Researcher: The target is a DUF1493 domain-containing protein from Rahnella: MDVFLMGERDFETEICEYLTKHYGFRKSWRDPEIVPVQKHWGINEGEFNLLPEDAEDMLVDVFTKYSVDYSHFDMLNYYEAERAFWQKKLPQRELKPLTVEMIIEAVKVGRWFYDD

The starting binder is an antibody Fv: VH: QVQLVQSGAEVKKPGASVKVSCKASGYTSKYRGINWMRQAPGQGLEWMGWIDSEENDITYADKFQGRVTFTLDTSISTAYMELSRLRSDDTAVYYCARMHLYTIRARLSYWGQGTLVTVSS VL: DVVMTQSPLSLPVTLGQPASISCRSSQSLVDSDGDTFLHWYLQKPGQSPQLLIYLASNRSSGVPDRFSGSGSGTDFTLKISRVEAEDVGVYYCMQVLQMPFTFGQGTKLEIK

Predicted complex (target, then binder):
């Protein structure tokens, strides 16, 4: 292992670049430029504001890519359950913020600790 | 799990209009689009157009331009497709599907159950 | 408009055997970033279409690994390594590179 600063991984830059390339979005339909993802972006609200299916794909991809233990991860802490209109439902949880920075920190630790 | 629930089957006469609803439970997202497709009996799928969450970005396929109107009621998370001057060849199952607007991973991952519209005299 | 052409349109297959479906587009589906905007859907009898493969080769969540997609440019293939009874239905390719979004004619897979 390279223990010099040059060999130290910069997960923030690495993850933001990965998310931009694979999960980014454009300013408008025909715009060739993909908006650079930044660590402060919200995922379930704010700048990214992804649909639940897109957020789940992105999270699982990153967790798998970086071998993160996400056994405690629970989408229902971040997104409402979708339900047919005739079904009475589960009590709605107060939803937690979900941000790119949370992904970065989970990668650094090796575990999703926000739902312990 | 995402689920889109559409209104029930309709029977219409030629010349009438039909309005199909598509309801989603959404938390908060301003970058989502509802696409509308149809499928005549025994036929393939046809894209009719799409509308984003703010109704300022709407595209109708040329074939339906002038006869179809998409609207969105964000207060109840419901999209609507209205097709006017119906003809017998408008008999089809109409589908809505949700897609994140402008992402490089744009795809129609979740579809409504479909609404059969029958146009007959 | 981008024309999508599937073959075959009817595909009888023996249970447990492989199946292959071809889709061709009238123009390249690769965008300026190198992504290929071609998706595959399965419509089982009496159901809505469901996404199988997106961006030519990525399996959607929950899709079994016996399904695979390949191709770039204008020629694309969906393969099923071992057909199961639940795979019966009509398979559609779809381009989403440019509006209007367009589908292939469909390939009806059935067990002989």
């Amino acid at each position: 292992m390279d223990v010099f600063l040059m060999g130290e991984r910069d997960f923030e830059t690495e993850i933001c670049e990965y998310l931009t390339k694979h999960y980014g979005f454009r300013k408008s339909w025909r715009d060739p430029e993909i908006v650079p993802v930044q660590k402060h972006w919200g995922i379930n609200e704010g700048e990214f504001n992804l649909l639940p299916e897109d957020a789940e794909d992105m999270l699982v991809d990153v967790f798998t890519k970086y071998s993160v233990d996400y056994s405690h991860f629970d989408m229902l802490n971040y997104y409402e359950a979708e339900r047919a209109f005739w079904q009475k439902k589960l009590p709605q949880r107060e939803l937690k913020p979900l941000t790119v920075e949370m992904i970065i920190e989970a990668v650094k630790v090796g575990r999703w600790f926000y739902d312990d | 799990q995402v689920q889109l629930v559409q209104s029930g089957a309709e029977v219409k006469k030629p010349g009438a209009s039909v309005k199909v609803s598509c309801k989603a439970s959404g938390y908060t997202s301003k970058y989502r689009g509802i696409n509308w497709m149809r499928q005549a009996p025994g036929q393939g799928l046809e894209w009719m157009g799409w509308i984003d969450s703010e109704e300022n970005d709407i595209t109708y396929a040329d074939k339906f331009q002038g006869r179809v109107t998409f609207t969105l009621d964000t207060s109840i998370s419901t999209a609507y497709m209205e097709l006017s001057r119906l003809r017998s060849d408008d008999t089809a199952v109409y589908y809505c599907a949700r897609m994140h607007l402008y992402t490089i991973r744009a795809r129609l991952s979740y579809w409504g159950q479909g609404t059969l519209v029958t146009v007959s005299s | 408009d981008v024309v999508m052409t599937q073959s075959p349109l009817s595909l009888p297959v023996t249970l447990g055997q492989p199946a292959s479906i071809s889709c061709r587009s009238s123009q390249s589906l690769v965008d300026s970033d190198g992504d290929t905007f071609l998706h595959w859907y399965l419509q089982k009898p009496g159901q809505s279409p469901q996404l199988l493969i997106y961006l030519a080769s990525n399996r959607s969540s929950g899709v079994p690994d016996r399904f695979s997609g390949s191709g770039s440019g204008t020629d694309f293939t969906l393969k099923i390594s071992r057909v199961e009874a639940e795979d019966v239905g009509v398979y559609y390719c779809m381009q989403v590179l440019q509006m209007p979004f367009t589908f292939g004619q469909g390939t009806k897979l059935e067990i002989k």

Where do they meet?

Modeller: The site includes an aromatic-rich target stretch from H22 to W29 and an acidic patch at E53, D54 and D57, along with E82. CDR-H3 spans both, while the light chain meets target R26 and W29. Structures and binding changes alike come from computational prediction, not measurement.

H: and L: mark the binder's heavy and light chains, each numbered sequentially, and target residues have no prefix. Each mutant is compared with its parent, the best design so far.

Researcher: What does L:M99I do in CDR-L3?

Modeller: Predicted affinity rises, and this mutant becomes the parent. Isoleucine rests against target W29 as methionine does, and H:W50 now joins in against that tryptophan. The stiffer, branched side chain may help seat the ring between the two chains.

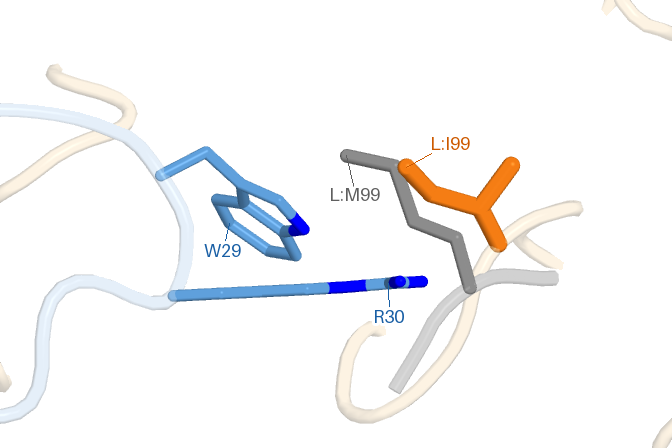
L:M99I beside target W29 and R30, with the old side chain gray, the new one orange and target residues blue. Only one of the repeated predictions is pictured each time, with dashes for its possible hydrogen bonds; a bond that most other predictions lack is treated as absent in the text.

Researcher: And H:I104S, in CDR-H3?

Modeller: It scores far below the parent. Isoleucine lies against target H22 and Y23 and makes a backbone-to-backbone hydrogen bond with G24. The mutant cannot be placed reliably, so its contacts are unknown, but serine is probably too small and polar to cover those rings.

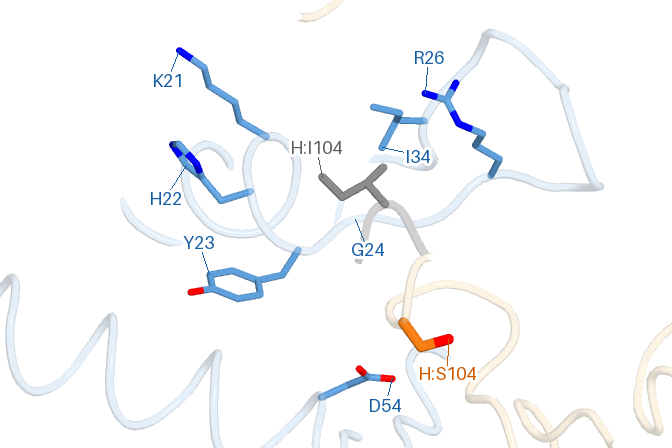
H:I104S laid onto the parent's pose, near target H22, Y23 and G24.

Researcher: What about H:I104V?

Modeller: This is a better predicted binder, and the mutation is carried forward. Valine keeps the backbone bond and the contacts with H22 and Y23, and also nestles against G24 and I34, although H:Y27 loses touch with E80. A shorter side chain that is still hydrophobic seems to fit more snugly.

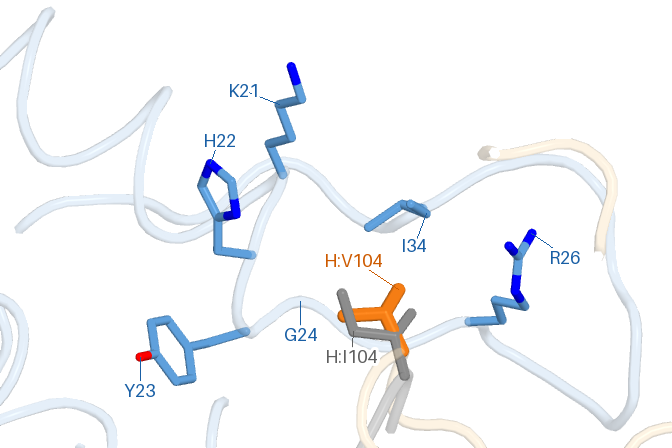
H:I104V among target H22, Y23, G24 and I34.

Researcher: How does H:A106P fare, further along that loop?

Modeller: Predicted affinity increases, so proline joins the parent. Neither residue has a lasting contact with the target, but neighbouring H:R107 gains a hydrogen bond to the backbone of E53. Proline restricts its own backbone and may hold CDR-H3 in a suitable shape.

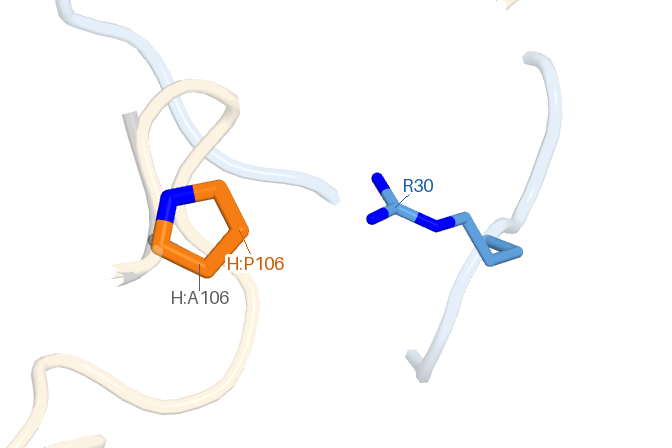
H:A106P with target R30.

Researcher: What happens with H:Y31W in CDR-H1?

Modeller: It scores about level with the parent, which stays. Tyrosine leans on target F25, whereas tryptophan only grazes L51. Elsewhere H:Q1 meets R83, H:Y27 meets E80, and H:R32 hydrogen-bonds to the backbone of F48, with no net predicted benefit.

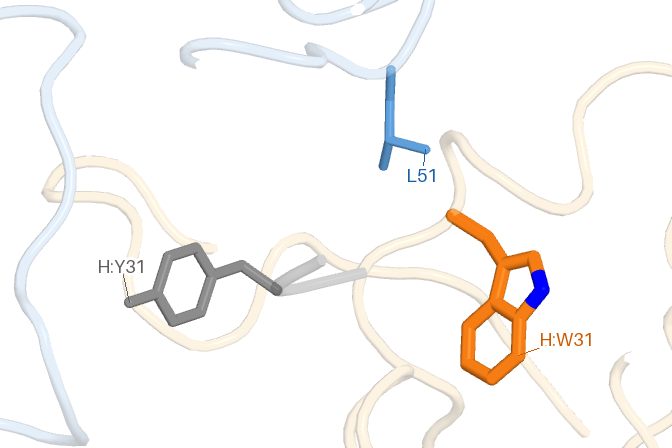
H:Y31W near target L51, with the parent laid onto the mutant's pose.

Researcher: And H:Y31F?

Modeller: Predicted affinity is essentially unchanged, and tyrosine remains. Phenylalanine lacks the hydroxyl and finds no consistent partner on the target, which suggests that this position's contact with F25 contributes little.

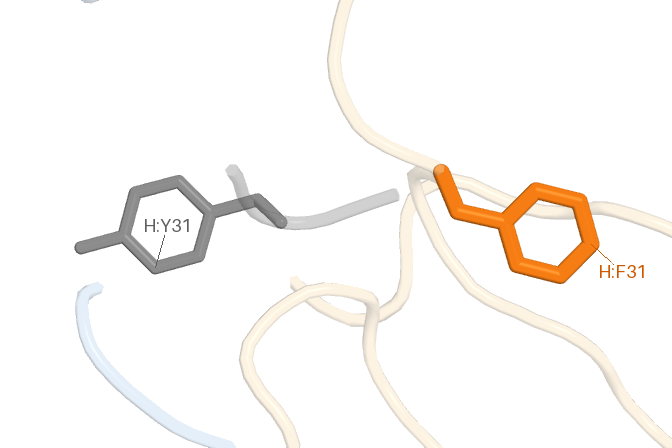
H:Y31F with the parent laid onto the mutant's pose and no target residue close enough to draw.

Researcher: What does H:R98S do at the base of CDR-H3?

Modeller: Predicted affinity falls sharply. Arginine forms salt bridges with target E53 and E82 and lies along L51 and P52, while serine holds none of them. The binder shifts, pulling H:V104 off H22 and I34, and H:R105 off H22. New contacts of H:S29 with N49, H:Y110 with L51 and L:K44 with F85 apparently cannot compensate.

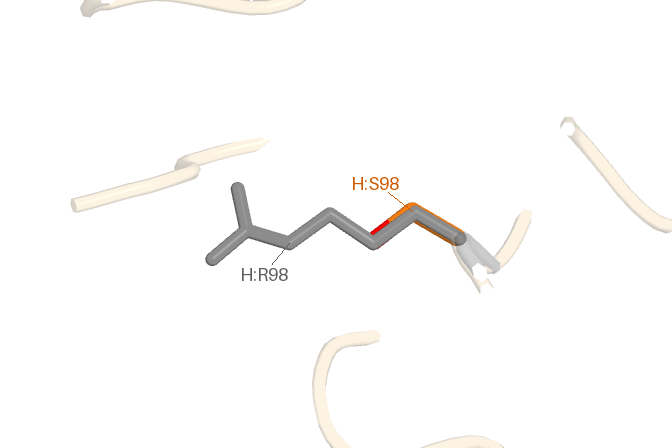
H:R98S with the parent laid onto the mutant's pose and no target residue within drawing range.

Researcher: How about L:F101N in CDR-L3?

Modeller: That mutant is a poorer predicted binder. Phenylalanine presses against target W29, and asparagine makes no stable contact. A small amide is probably a poor substitute for a broad nonpolar face beside tryptophan.

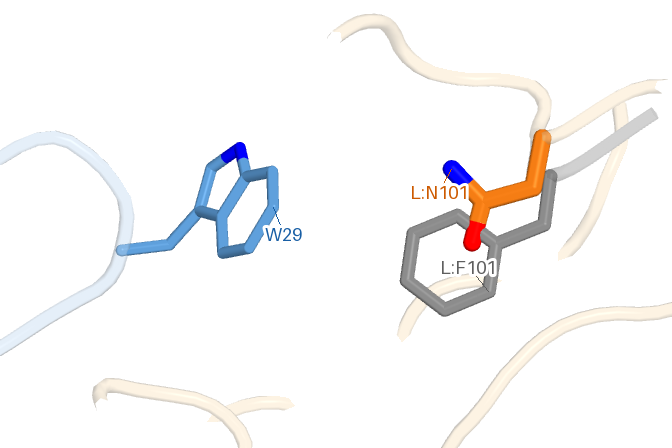
L:F101N beside target W29.

Researcher: And L:F37M in CDR-L1?

Modeller: Predicted affinity holds steady, and the parent is kept. Phenylalanine only brushes target R30 and methionine has no regular partner, so there seems to be little to lose.

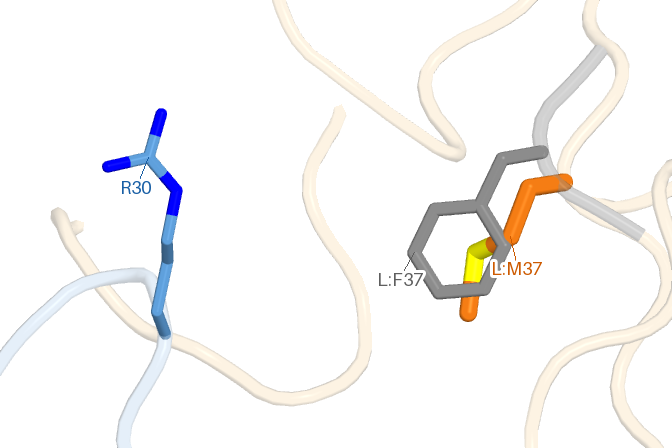
L:F37M near target R30.

Researcher: What comes of L:L97F in CDR-L3?

Modeller: It scores much like the parent and is not adopted. Leucine skims target W29 and R30. Phenylalanine settles against R30, and its backbone hydrogen-bonds to that residue. These closer contacts do not explain the flat result.

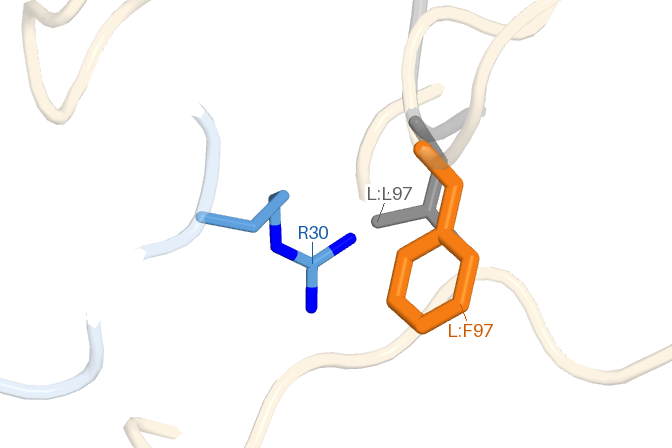
L:L97F beside target R30.

Researcher: What about H:R32L in CDR-H1?

Modeller: There is no clear change in predicted affinity, so arginine stays. It hydrogen-bonds to target N49 and to the backbones of N49 and L50, and rests on N49 and L51. Leucine keeps only the L51 contact, while H:S29 picks up a bond to the N49 backbone, which may offset the loss.

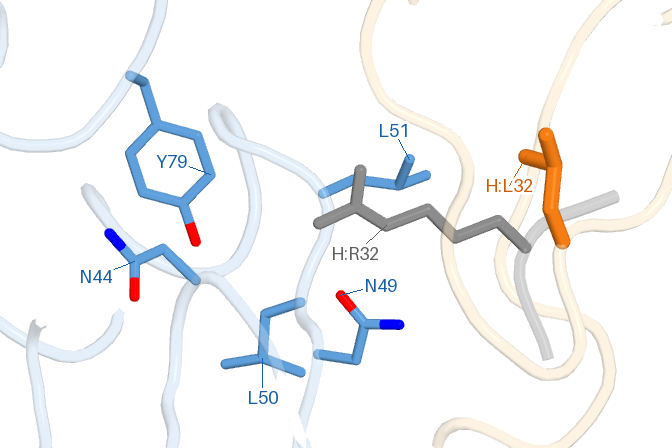
H:R32L with target N49, L50 and L51.

Researcher: Back in CDR-H3, how does H:P106E do?

Modeller: It is a far poorer predicted binder. Proline has no persistent target contact to lose, and the mutant has no dependable pose, so contacts cannot explain this. With proline ahead of alanine and glutamate well behind, the loop may benefit from restraint here and tolerate a long, charged side chain badly.

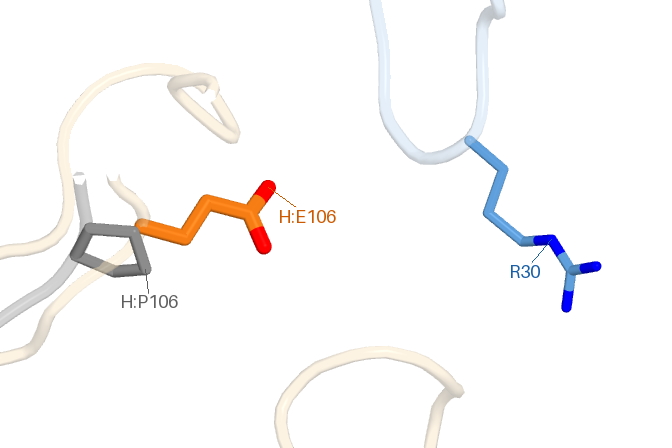
H:P106E with target R30.

Researcher: And H:V104S, on the current parent?

Modeller: Predicted affinity decreases. Serine hydrogen-bonds to the backbone of target G24 but gives up valine's packing against H22, Y23, G24 and I34. Contacts of H:R98 with P52, H:H100 with F25 and H:R105 with H22 also disappear. Both serine mutants suggest that a nonpolar side chain here helps anchor the loop.

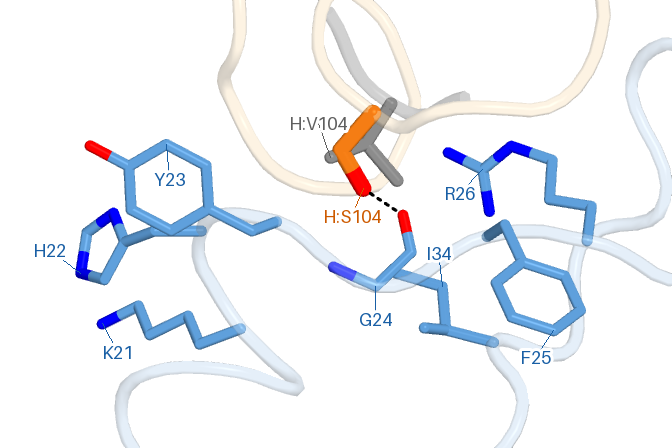
H:V104S among target H22, Y23, G24, F25 and I34.

Researcher: What does H:R98N give?

Modeller: It scores about the same as the parent, which is retained. Asparagine loses both salt bridges and the P52 contact but still touches target L51. Meanwhile H:V2 reaches P52, H:S29 meets N49, and H:H100 bonds to the L51 backbone. The positive charge therefore looks dispensable. The difference from serine may be that asparagine is large enough to stay against L51.

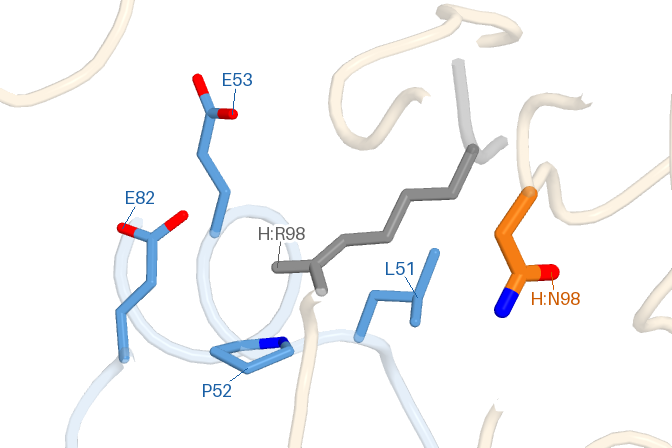
H:R98N with target L51, P52, E53 and E82.

Researcher: How about the framework mutation L:Y54N?

Modeller: Predicted affinity hardly moves, and tyrosine is kept. Its hydrogen bond to target D57 goes, with no replacement from the shorter asparagine. H:R105 also leaves Y23 and gains a hydrogen bond to H22. The lost bond may be minor, or balanced by that adjustment.

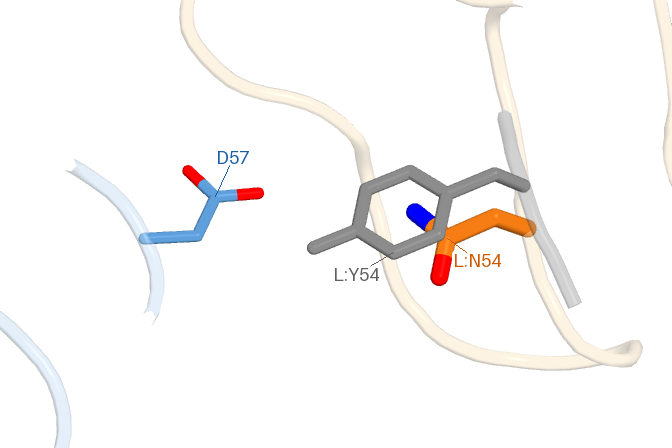
L:Y54N near target D57.

Researcher: And H:Y102N in CDR-H3?

Modeller: The mutant scores far below the parent. Tyrosine lies along target R26, K27, S28 and W29. Asparagine preserves the backbone-to-backbone bond with R26 and adds a bond to the W29 backbone, but packs only against S28. The pose moves, and H:R98 loses P52 and its E82 salt bridge, while L:Y54 comes to rest on D57. A hydrogen bond seemingly cannot replace the ring's broad coverage.

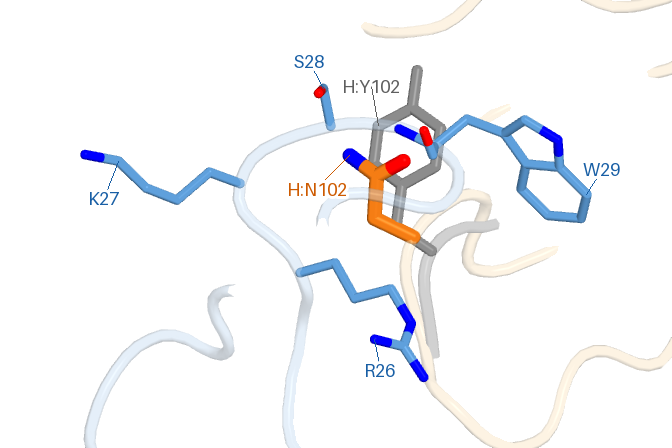
H:Y102N along target R26, K27, S28 and W29.

Researcher: Which design comes out best overall?

Modeller: L:M99I+H:I104V+H:A106P, which is a far better predicted binder than the start, with moderate confidence in its modelled interface: VH: QVQLVQSGAEVKKPGASVKVSCKASGYTSKYRGINWMRQAPGQGLEWMGWIDSEENDITYADKFQGRVTFTLDTSISTAYMELSRLRSDDTAVYYCARMHLYTVRPRLSYWGQGTLVTVSS VL: DVVMTQSPLSLPVTLGQPASISCRSSQSLVDSDGDTFLHWYLQKPGQSPQLLIYLASNRSSGVPDRFSGSGSGTDFTLKISRVEAEDVGVYYCMQVLQIPFTFGQGTKLEIK

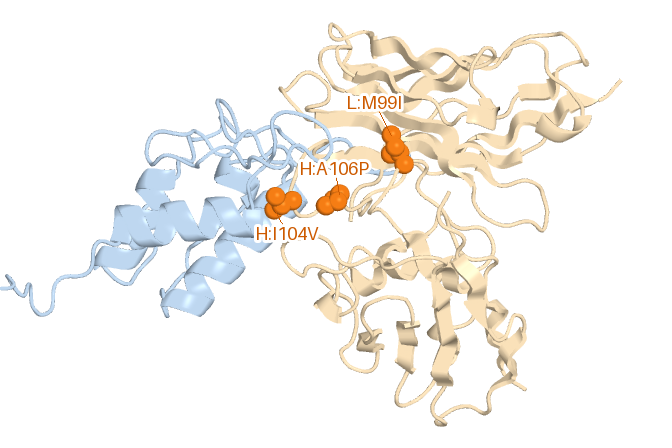
The final complex, with the target pale blue, the binder pale orange and side chains that differ from the start as orange spheres.

Researcher: So what does this target want from a binder?

Modeller: The predictions favor close nonpolar packing along target H22 to W29. That means a broad aromatic side chain at H:102 and a compact hydrophobic one at H:104, where valine beats isoleucine. Around W29, they favor isoleucine at L:99 and phenylalanine at L:101. Proline is preferred at H:106, probably for loop shape.

At the acidic patch, H:R107 pairs with D54 and D57, though no mutant tests it. H:98 accepts arginine or asparagine, so reaching L51 may matter more there than charge. Positions H:31, H:32, L:37, L:54 and L:97 tolerate the substitutions tried without improving.

The predictions argue against serine at H:98 or H:104, glutamate at H:106, and trading the ring at H:102 or L:101 for a small polar side chain such as asparagine.